Client: The site on this acetyltransferase mixes exposed hydrophobic side chains on β-strands with polar and charged loops. How does a nanobody cover the greasy part while satisfying the polar groups around it?

Target sequence: MDVAVSDAPERKRYEARTGDEVAGFAEYMLTDEMIVFTHTEVDPAYEGKGVGGALVRGALDHVRGSGRSVLPLCPFVKGWIQRHPDYADMVYKGRPSRVSD

Starting nanobody: QVQLVESGGGLVQAGGSLRLSCAASGRILSDSLMGWFRQAPGKEREFVAVVKWSSGSADYAHSVKGRFTISRDNAKNTVYLQMNSLKPEDTAVYYCAVIQPVDPFNAEIYWGQGTQVTVSS

The two are predicted to dock like this:
């Protein structure tokens, strides 16, 4: 289904909208250099219609223009990026303090 | 380089409370995040709570929101997790982490060794 994905900074989330209705959202926290995705939710009425994938793609495309890297603490965003390696360049990779995992 | 030591885990009955501590050695940069993650047997490690080191601003996994509170004490290089209204589903090894950006595309992530939390019904 077609959704419009936009940043809602007053609510600290990206939203996927169909008309006036929010079909899903991805909550975040900002630092100077990172956008940290903490929770993603798709309204049960819109499950299985590609809303979650459209939401994450739209959010990441917008973030790419912002100069921040992505820290995907949310399992949905993390899993989506793992399945879409073209977006891996946006993710903080981390350095292990002892042994790489 | 940062080393992390967790403490405060244990066995508690459902509905009870625990407070975890994580002491960091080394300098934590002001734009760092500190957080708690947990791993139950047979599951992937999952995000629990994160706090901005500079401001104390925090966010939570929805499964713990309203029950858990993360805080930090910059002077002691320590982050805390107050866990109230514990449920058997909260049973896991809890890991402290520090995430420090080092350049636009890289961060250093430091993990503790974990502390066991077991919630009995």
């Amino acid at each position: 289904m077609d959704v419009a994905v936009s940043d809602a900074p007053e609510r600290k989330r990206y939203e996927a909208r169909t008309g006036d209705e929010v079909a899903g959202f991805a909550e975040y926290m900002l630092t100077d250099e990172m956008i940290v995705f903490t929770h993603t939710e798709v309204d049960p009425a819109y499950e299985g219609k590609g809303v979650g994938g459209a939401l994450v793609r739209g959010a990441l495309d917008h973030v790419r223009g912002s100069g921040r890297s992505v820290l995907p603490l949310c399992p949905f965003v993390k899993g989506w990026i793992q399945r879409h390696p073209d977006y891996a360049d946006m993710v903080y990779k981390g350095r292990p303090s002892r042994v790489s995992d | 380089q940062v080393q992390l030591v967790e403490s405060g885990g244990g066995l508690v009955q459902a509905g009870g409370s625990l407070r975890l501590s994580c002491a960091a050695s080394g300098r934590i940069l002001s734009d760092s995040l500190m957080g708690w993650f947990r791993q139950a047997p047979g599951k992937e490690r999952e995000f629990v709570a994160v706090v901005k080191w500079s401001s104390g601003s925090a966010d939570y996994a929805h499964s713990v929101k309203g029950r858990f509170t993360i805080s930090r004490d910059n002077a002691k290089n320590t982050v805390y997790l107050q866990m109230n209204s514990l449920k058997p589903e909260d049973t896991a090894v809890y890991y402290c982490a520090v995430i420090q950006p080092v350049d636009p595309f890289n961060a250093e992530i430091y993990w503790g060794q974990g502390t066991q939390v077991t919630v009995s019904s």

Consultant: We can follow that through substitutions in the binder, numbering each chain sequentially rather than by an antibody scheme. All structures and binding effects here are computed, not measured.

Initially, binder L33, F37, F47, V50 and I99 cover a patch including target M29, M34, V36, L71 and L73. Binder D59 hydrogen-bonds to target T38, and CDR3 runs along the target loop from Y92 to S97.

Client: What does P101A/P104D/F105I do in CDR3?

Consultant: Predicted affinity is lower, and no pose is reliable. Binder P101 originally rests against target M34 and Y92, and the backbone of binder P104 hydrogen-bonds to target S69. Removing both prolines may loosen the loop.

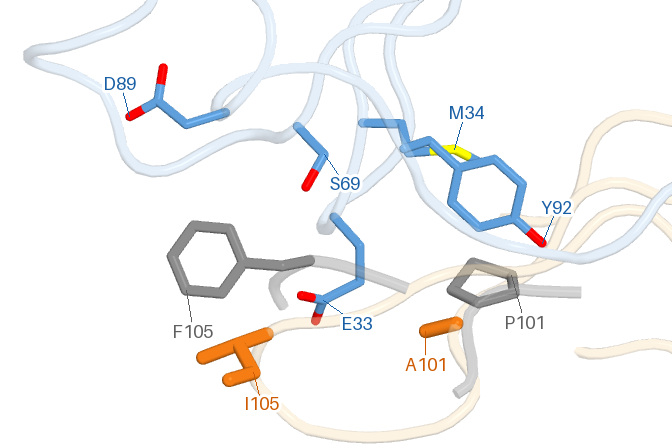
P101A and F105I near target M34, S69 and Y92, with old side chains gray, new ones orange and target residues blue. These views use one predicted model apiece and draw its polar contacts as dashes; the description keeps to bonds found in a majority of the models.

Client: And D59N/I109W/Y110N?

Consultant: Predicted affinity is essentially unchanged, so the starting design stays. In CDR2, N59 keeps the hydrogen bond to target T38. In CDR3, W109 reaches target L71 as well as G94, and both it and N110 hydrogen-bond to target S97. Binder H62 loses its hydrogen bonds to target E27 and H39, perhaps offsetting those gains.

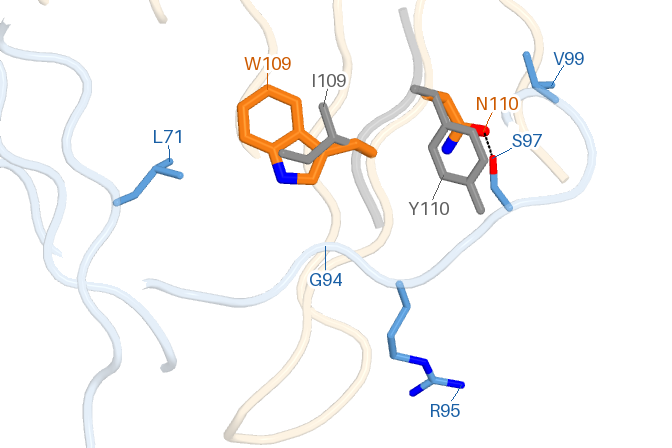
I109W and Y110N with target L71, G94 and S97.

Client: How about P104D/E108R/I109V?

Consultant: Predicted affinity decreases sharply, without a dependable pose. Binder E108 forms a salt bridge with target R95 in the starting design, so arginine could turn attraction into repulsion, though the other substitutions may contribute.

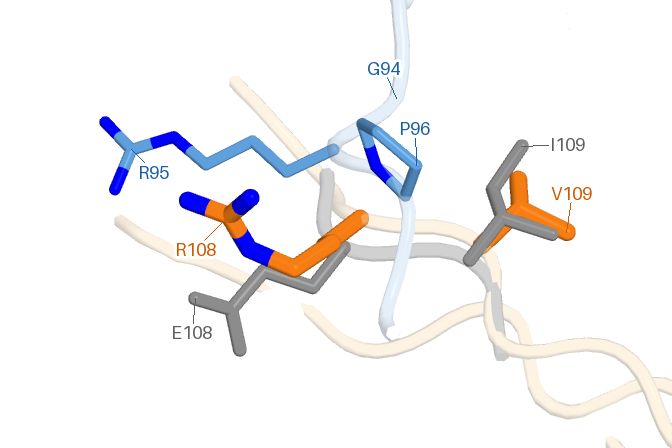
I109V and E108R laid onto the earlier pose, beside target G94, R95 and P96.

Client: What follows from I99L/P101M/I109T?

Consultant: This is expected to be a much weaker binder, and its placement is uncertain. The original CDR3 residues touch target L71, M34, Y92 and G94. Leucine and methionine are still hydrophobic, so shape and loop stiffness may matter as well.

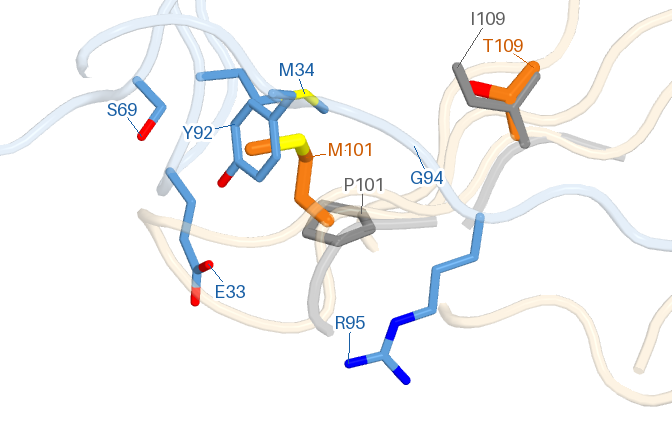
P101M and I109T laid onto the earlier pose, near target M34, Y92 and G94.

Client: Suppose we take K52M/D59V/A107Y.

Consultant: The combination is computed to be unfavorable, and the nanobody binds in another modelled orientation. In CDR2, M52 loses lysine's contacts with target M29, L30 and T31, while V59 cannot hydrogen-bond to target T38 and meets L73 instead. Binder position 107 leaves target Y92 and R95 for M29 and L30.

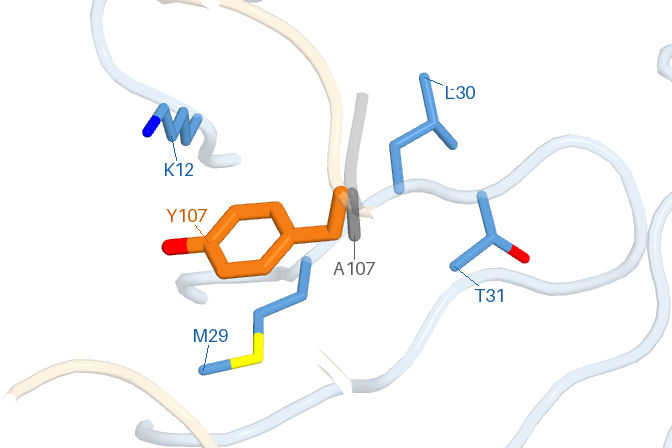
A107Y near target M29 and L30, with the old binder laid onto the new pose.

Client: What about K52T/S57K/P104E?

Consultant: Predicted affinity is far lower, with no trustworthy pose. Threonine may be too short to span target M29 and T31 as binder K52 does. Binder S57 only grazes target M29, and the effects of changing it and P104 cannot be separated out.

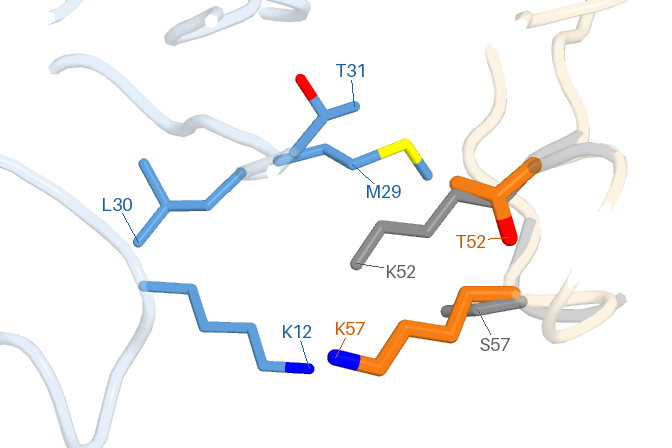
K52T and S57K laid onto the earlier pose, near target M29, L30 and T31.

Client: And D31Y/L33I/D59L, which reaches into CDR1?

Consultant: Predicted affinity decreases and the pose changes. Y31 removes a negative charge near target E33 but finds no lasting partner. Binder position 33 moves from target T31, M34 and V36 to M29 and L73. L59, like valine earlier, trades the hydrogen bond to target T38 for contact with L73, suggesting that this bond helps orient the binder.

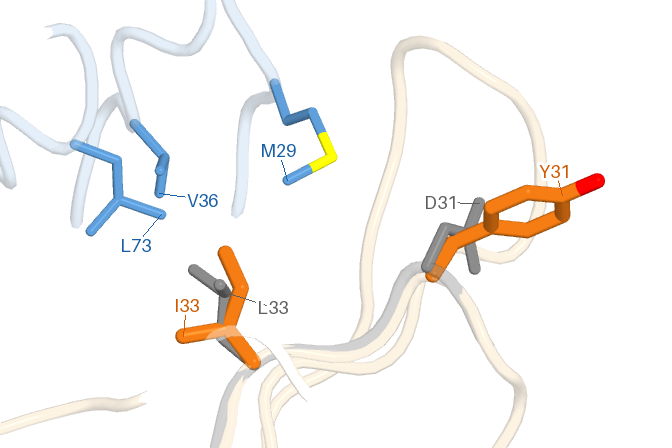
L33I and D31Y with target M29, V36 and L73, the old binder laid onto the new pose.

Client: How does I99S/P101R/Y110R fare?

Consultant: It is computed to be strongly unfavorable, and no pose is convincing. Serine offers target L71 little nonpolar surface, and R101 brings a charge to where proline meets target M34 and Y92. Either could be costly, as could replacing binder Y110 beside target S97.

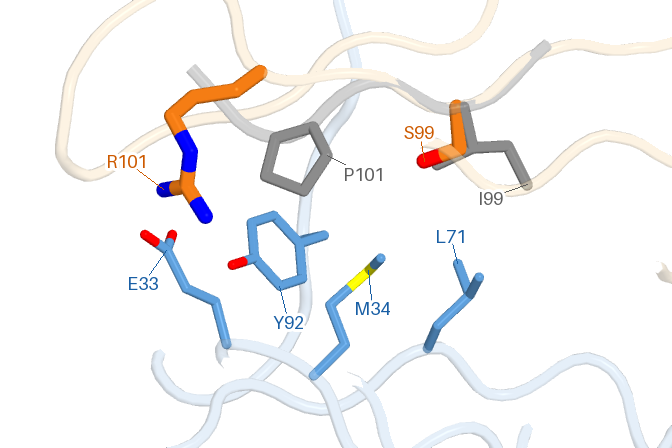
P101R and I99S laid onto the earlier pose, near target M34, L71 and Y92.

Client: What happens with K52L/D103E/P104Q?

Consultant: Predicted affinity is higher, making this the best design so far. L52 loses the hydrogen bond to the backbone of target L30 but still covers M29 and T31, where an uncharged side chain plausibly fits better. Binder E103 only brushes target Y92. Q104 hydrogen-bonds to the backbone of target G67, while binder F105 takes over the bond to target S69 and nestles against S69 and M90. Either loop could supply the gain.

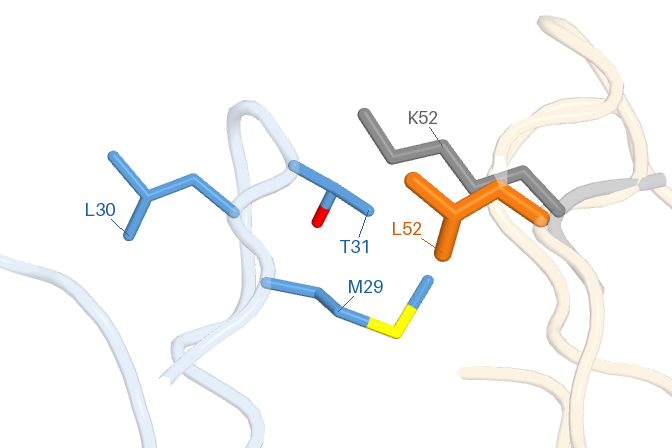
K52L with target M29, L30 and T31.

Client: Building on that, what about V50L/L52P/Y110R?

Consultant: Predicted affinity decreases steeply. In CDR2, L50 meets target M29 instead of L73, and P52 keeps M29 but loses T31. Binder R110 has no steady partner. Binder F105 also loses its backbone hydrogen bonds to target S69 and K93, so the disturbance seems to extend across the interface.

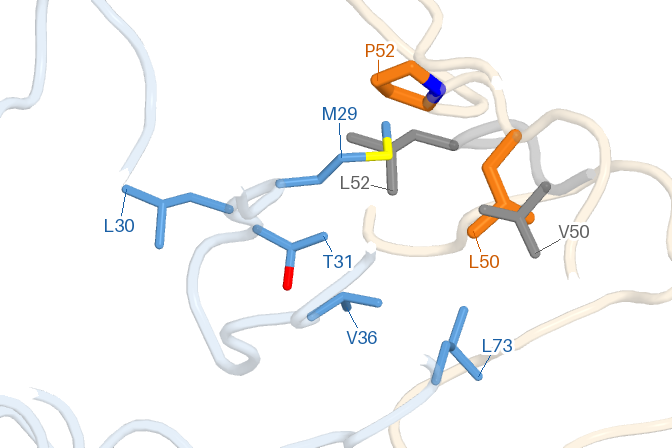
V50L and L52P with target M29, T31 and L73.

Client: And V50G/L52A/Y110L?

Consultant: A much weaker binder is expected, in a shifted pose. G50 and A52 scarcely reach target M29, and L110, like tyrosine, only skims target S97. Binder F47 loses target L73, and binder D59 its bond to target T38. The small side chains probably leave the hydrophobic patch underfilled.

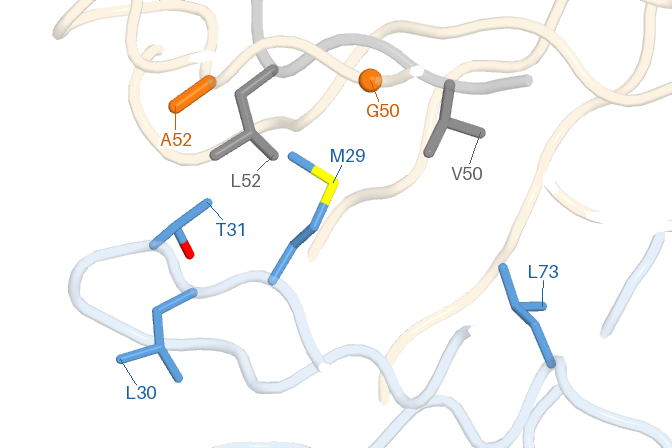
L52A and V50G with target M29, T31 and L73.

Client: What does A58T/E108A/I109Y give?

Consultant: Predicted affinity increases substantially, and this becomes the best design so far. Y109 gives up a backbone hydrogen bond with target S97 but lies against both G94 and P96, whose compact surfaces suit an aromatic ring. Binder E108 has already lost its salt bridge in the parent, so alanine sacrifices no steady contact. Binder T58 remains marginal to target M29. The tyrosine is a plausible contributor, but the contacts do not fully explain so large a gain.

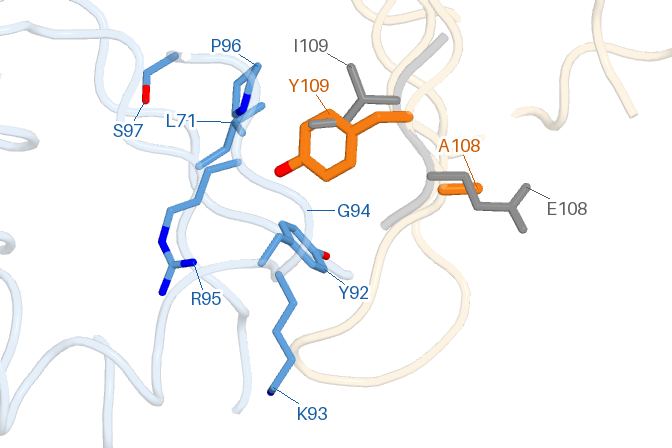
I109Y and E108A beside target G94, R95, P96 and S97.

Client: From there, how about L33V/L52Y/F105R?

Consultant: Predicted affinity is much lower, and the binder cannot be placed with confidence. Valine shortens the side chain facing target M34 and V36, tyrosine may crowd target M29 and T31, and arginine replaces the ring against target M90 with a flexible, charged group.

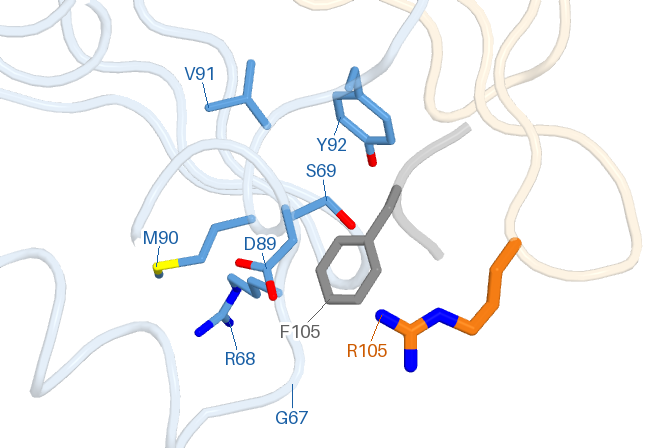
F105R laid onto the earlier pose, near target R68, S69 and M90.

Client: And T58A/D59P/Y109S?

Consultant: These are computed to be highly unfavorable, with a different pose. Binder A58 makes no stable contact, and P59 leaves target M29 and T38 for L73. S109 loses target G94 and P96 and only grazes T31. Removing both a polar anchor and a ring may release the original orientation.

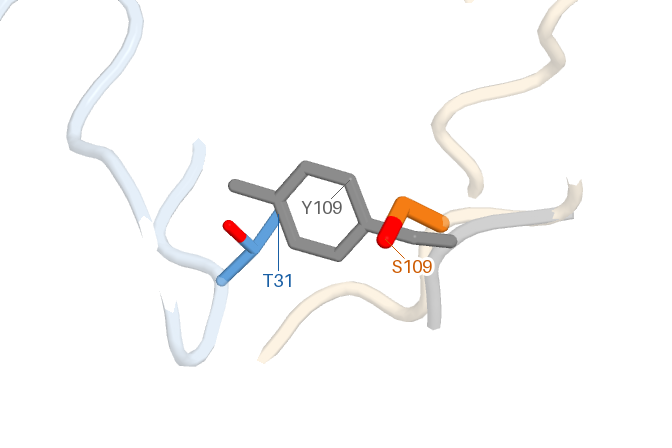
Y109S near target T31, with the old binder laid onto the new pose.

Client: What about D31R/E103G/F105I?

Consultant: Predicted affinity decreases greatly. Binder R31 forms a salt bridge, but in a different pose and with target E27 rather than its former neighbor E33. G103 has no steady contact, and I105 loses phenylalanine's hold on target S69, M90 and K93. The new charge pair apparently cannot compensate.

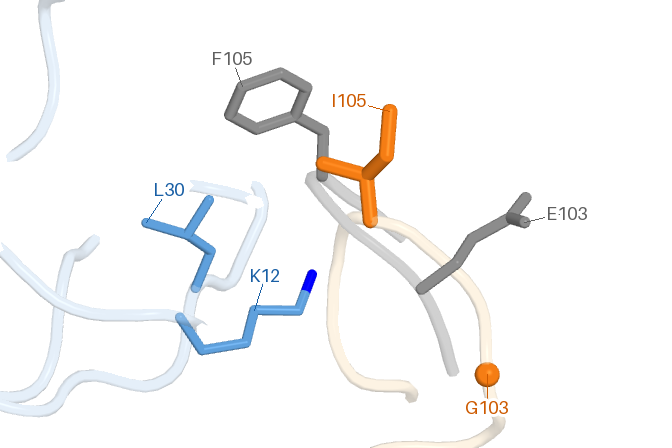
F105I and E103G with target K12 and L30, the old binder laid onto the new pose.

Client: And L52V/D59N/A107L?

Consultant: This mutant is expected to bind far more weakly, and its pose shifts. V52 keeps target T31 but loses M29. N59 still touches target M29 and T38, this time without the hydrogen bond. L107 loses alanine's contact with target Y92, and binder Y109 leaves target G94. Since N59 was tolerated in an earlier mutant, the shorter V52 or bulkier L107 may matter more.

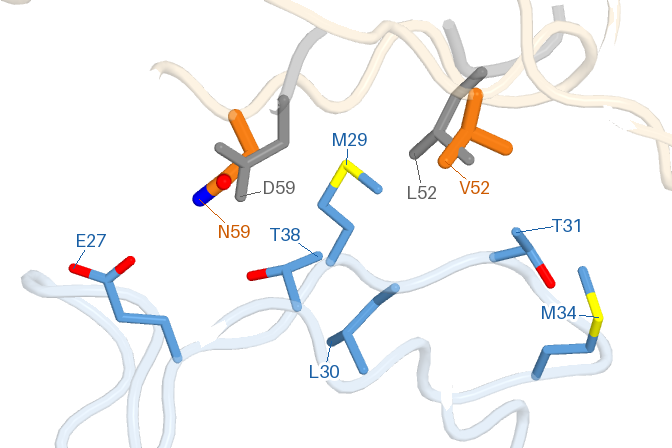
D59N and L52V with target M29, T31 and T38.

Client: Which design comes out best overall?

Consultant: The one carrying K52L/A58T/D103E/P104Q/E108A/I109Y. Its predicted affinity is much higher than the starting design's, and its modelled interface is confident.

Final sequence: QVQLVESGGGLVQAGGSLRLSCAASGRILSDSLMGWFRQAPGKEREFVAVVLWSSGSTDYAHSVKGRFTISRDNAKNTVYLQMNSLKPEDTAVYYCAVIQPVEQFNAAYYWGQGTQVTVSS

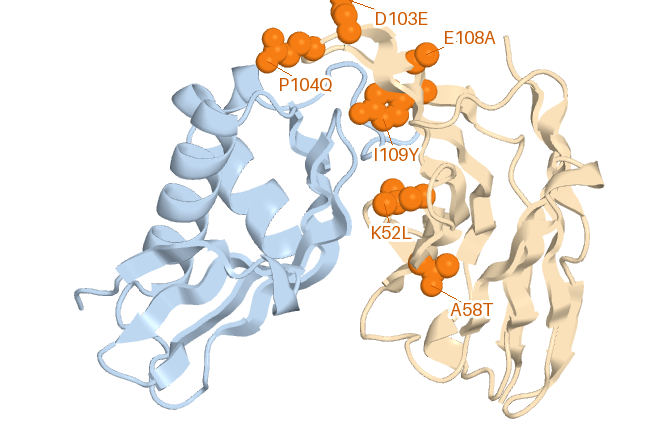
The final complex, with the target pale blue, the binder pale orange and side chains that differ from the start as orange spheres.

Client: So what does this target want from a binder?

Consultant: The predictions favor closely fitted hydrophobic side chains over the target's strands: binder L33 against M34 and V36, I99 against L71, F37, F47 and V50 around L73, and L52 across M29 and T31. Binder position 59 appears to need a small polar group that hydrogen-bonds to target T38.

In CDR3, they favor P101 and a small A107 beside target Y92, Q104 bonding to the backbone of target G67, F105 against target S69 and M90, and tyrosine at 109 over target G94 and P96.

They argue against shrinking binder positions 50 and 52, making 59 nonpolar, replacing P101 or F105, and enlarging 107. Because every substitution comes with others, these preferences for individual positions remain inferences.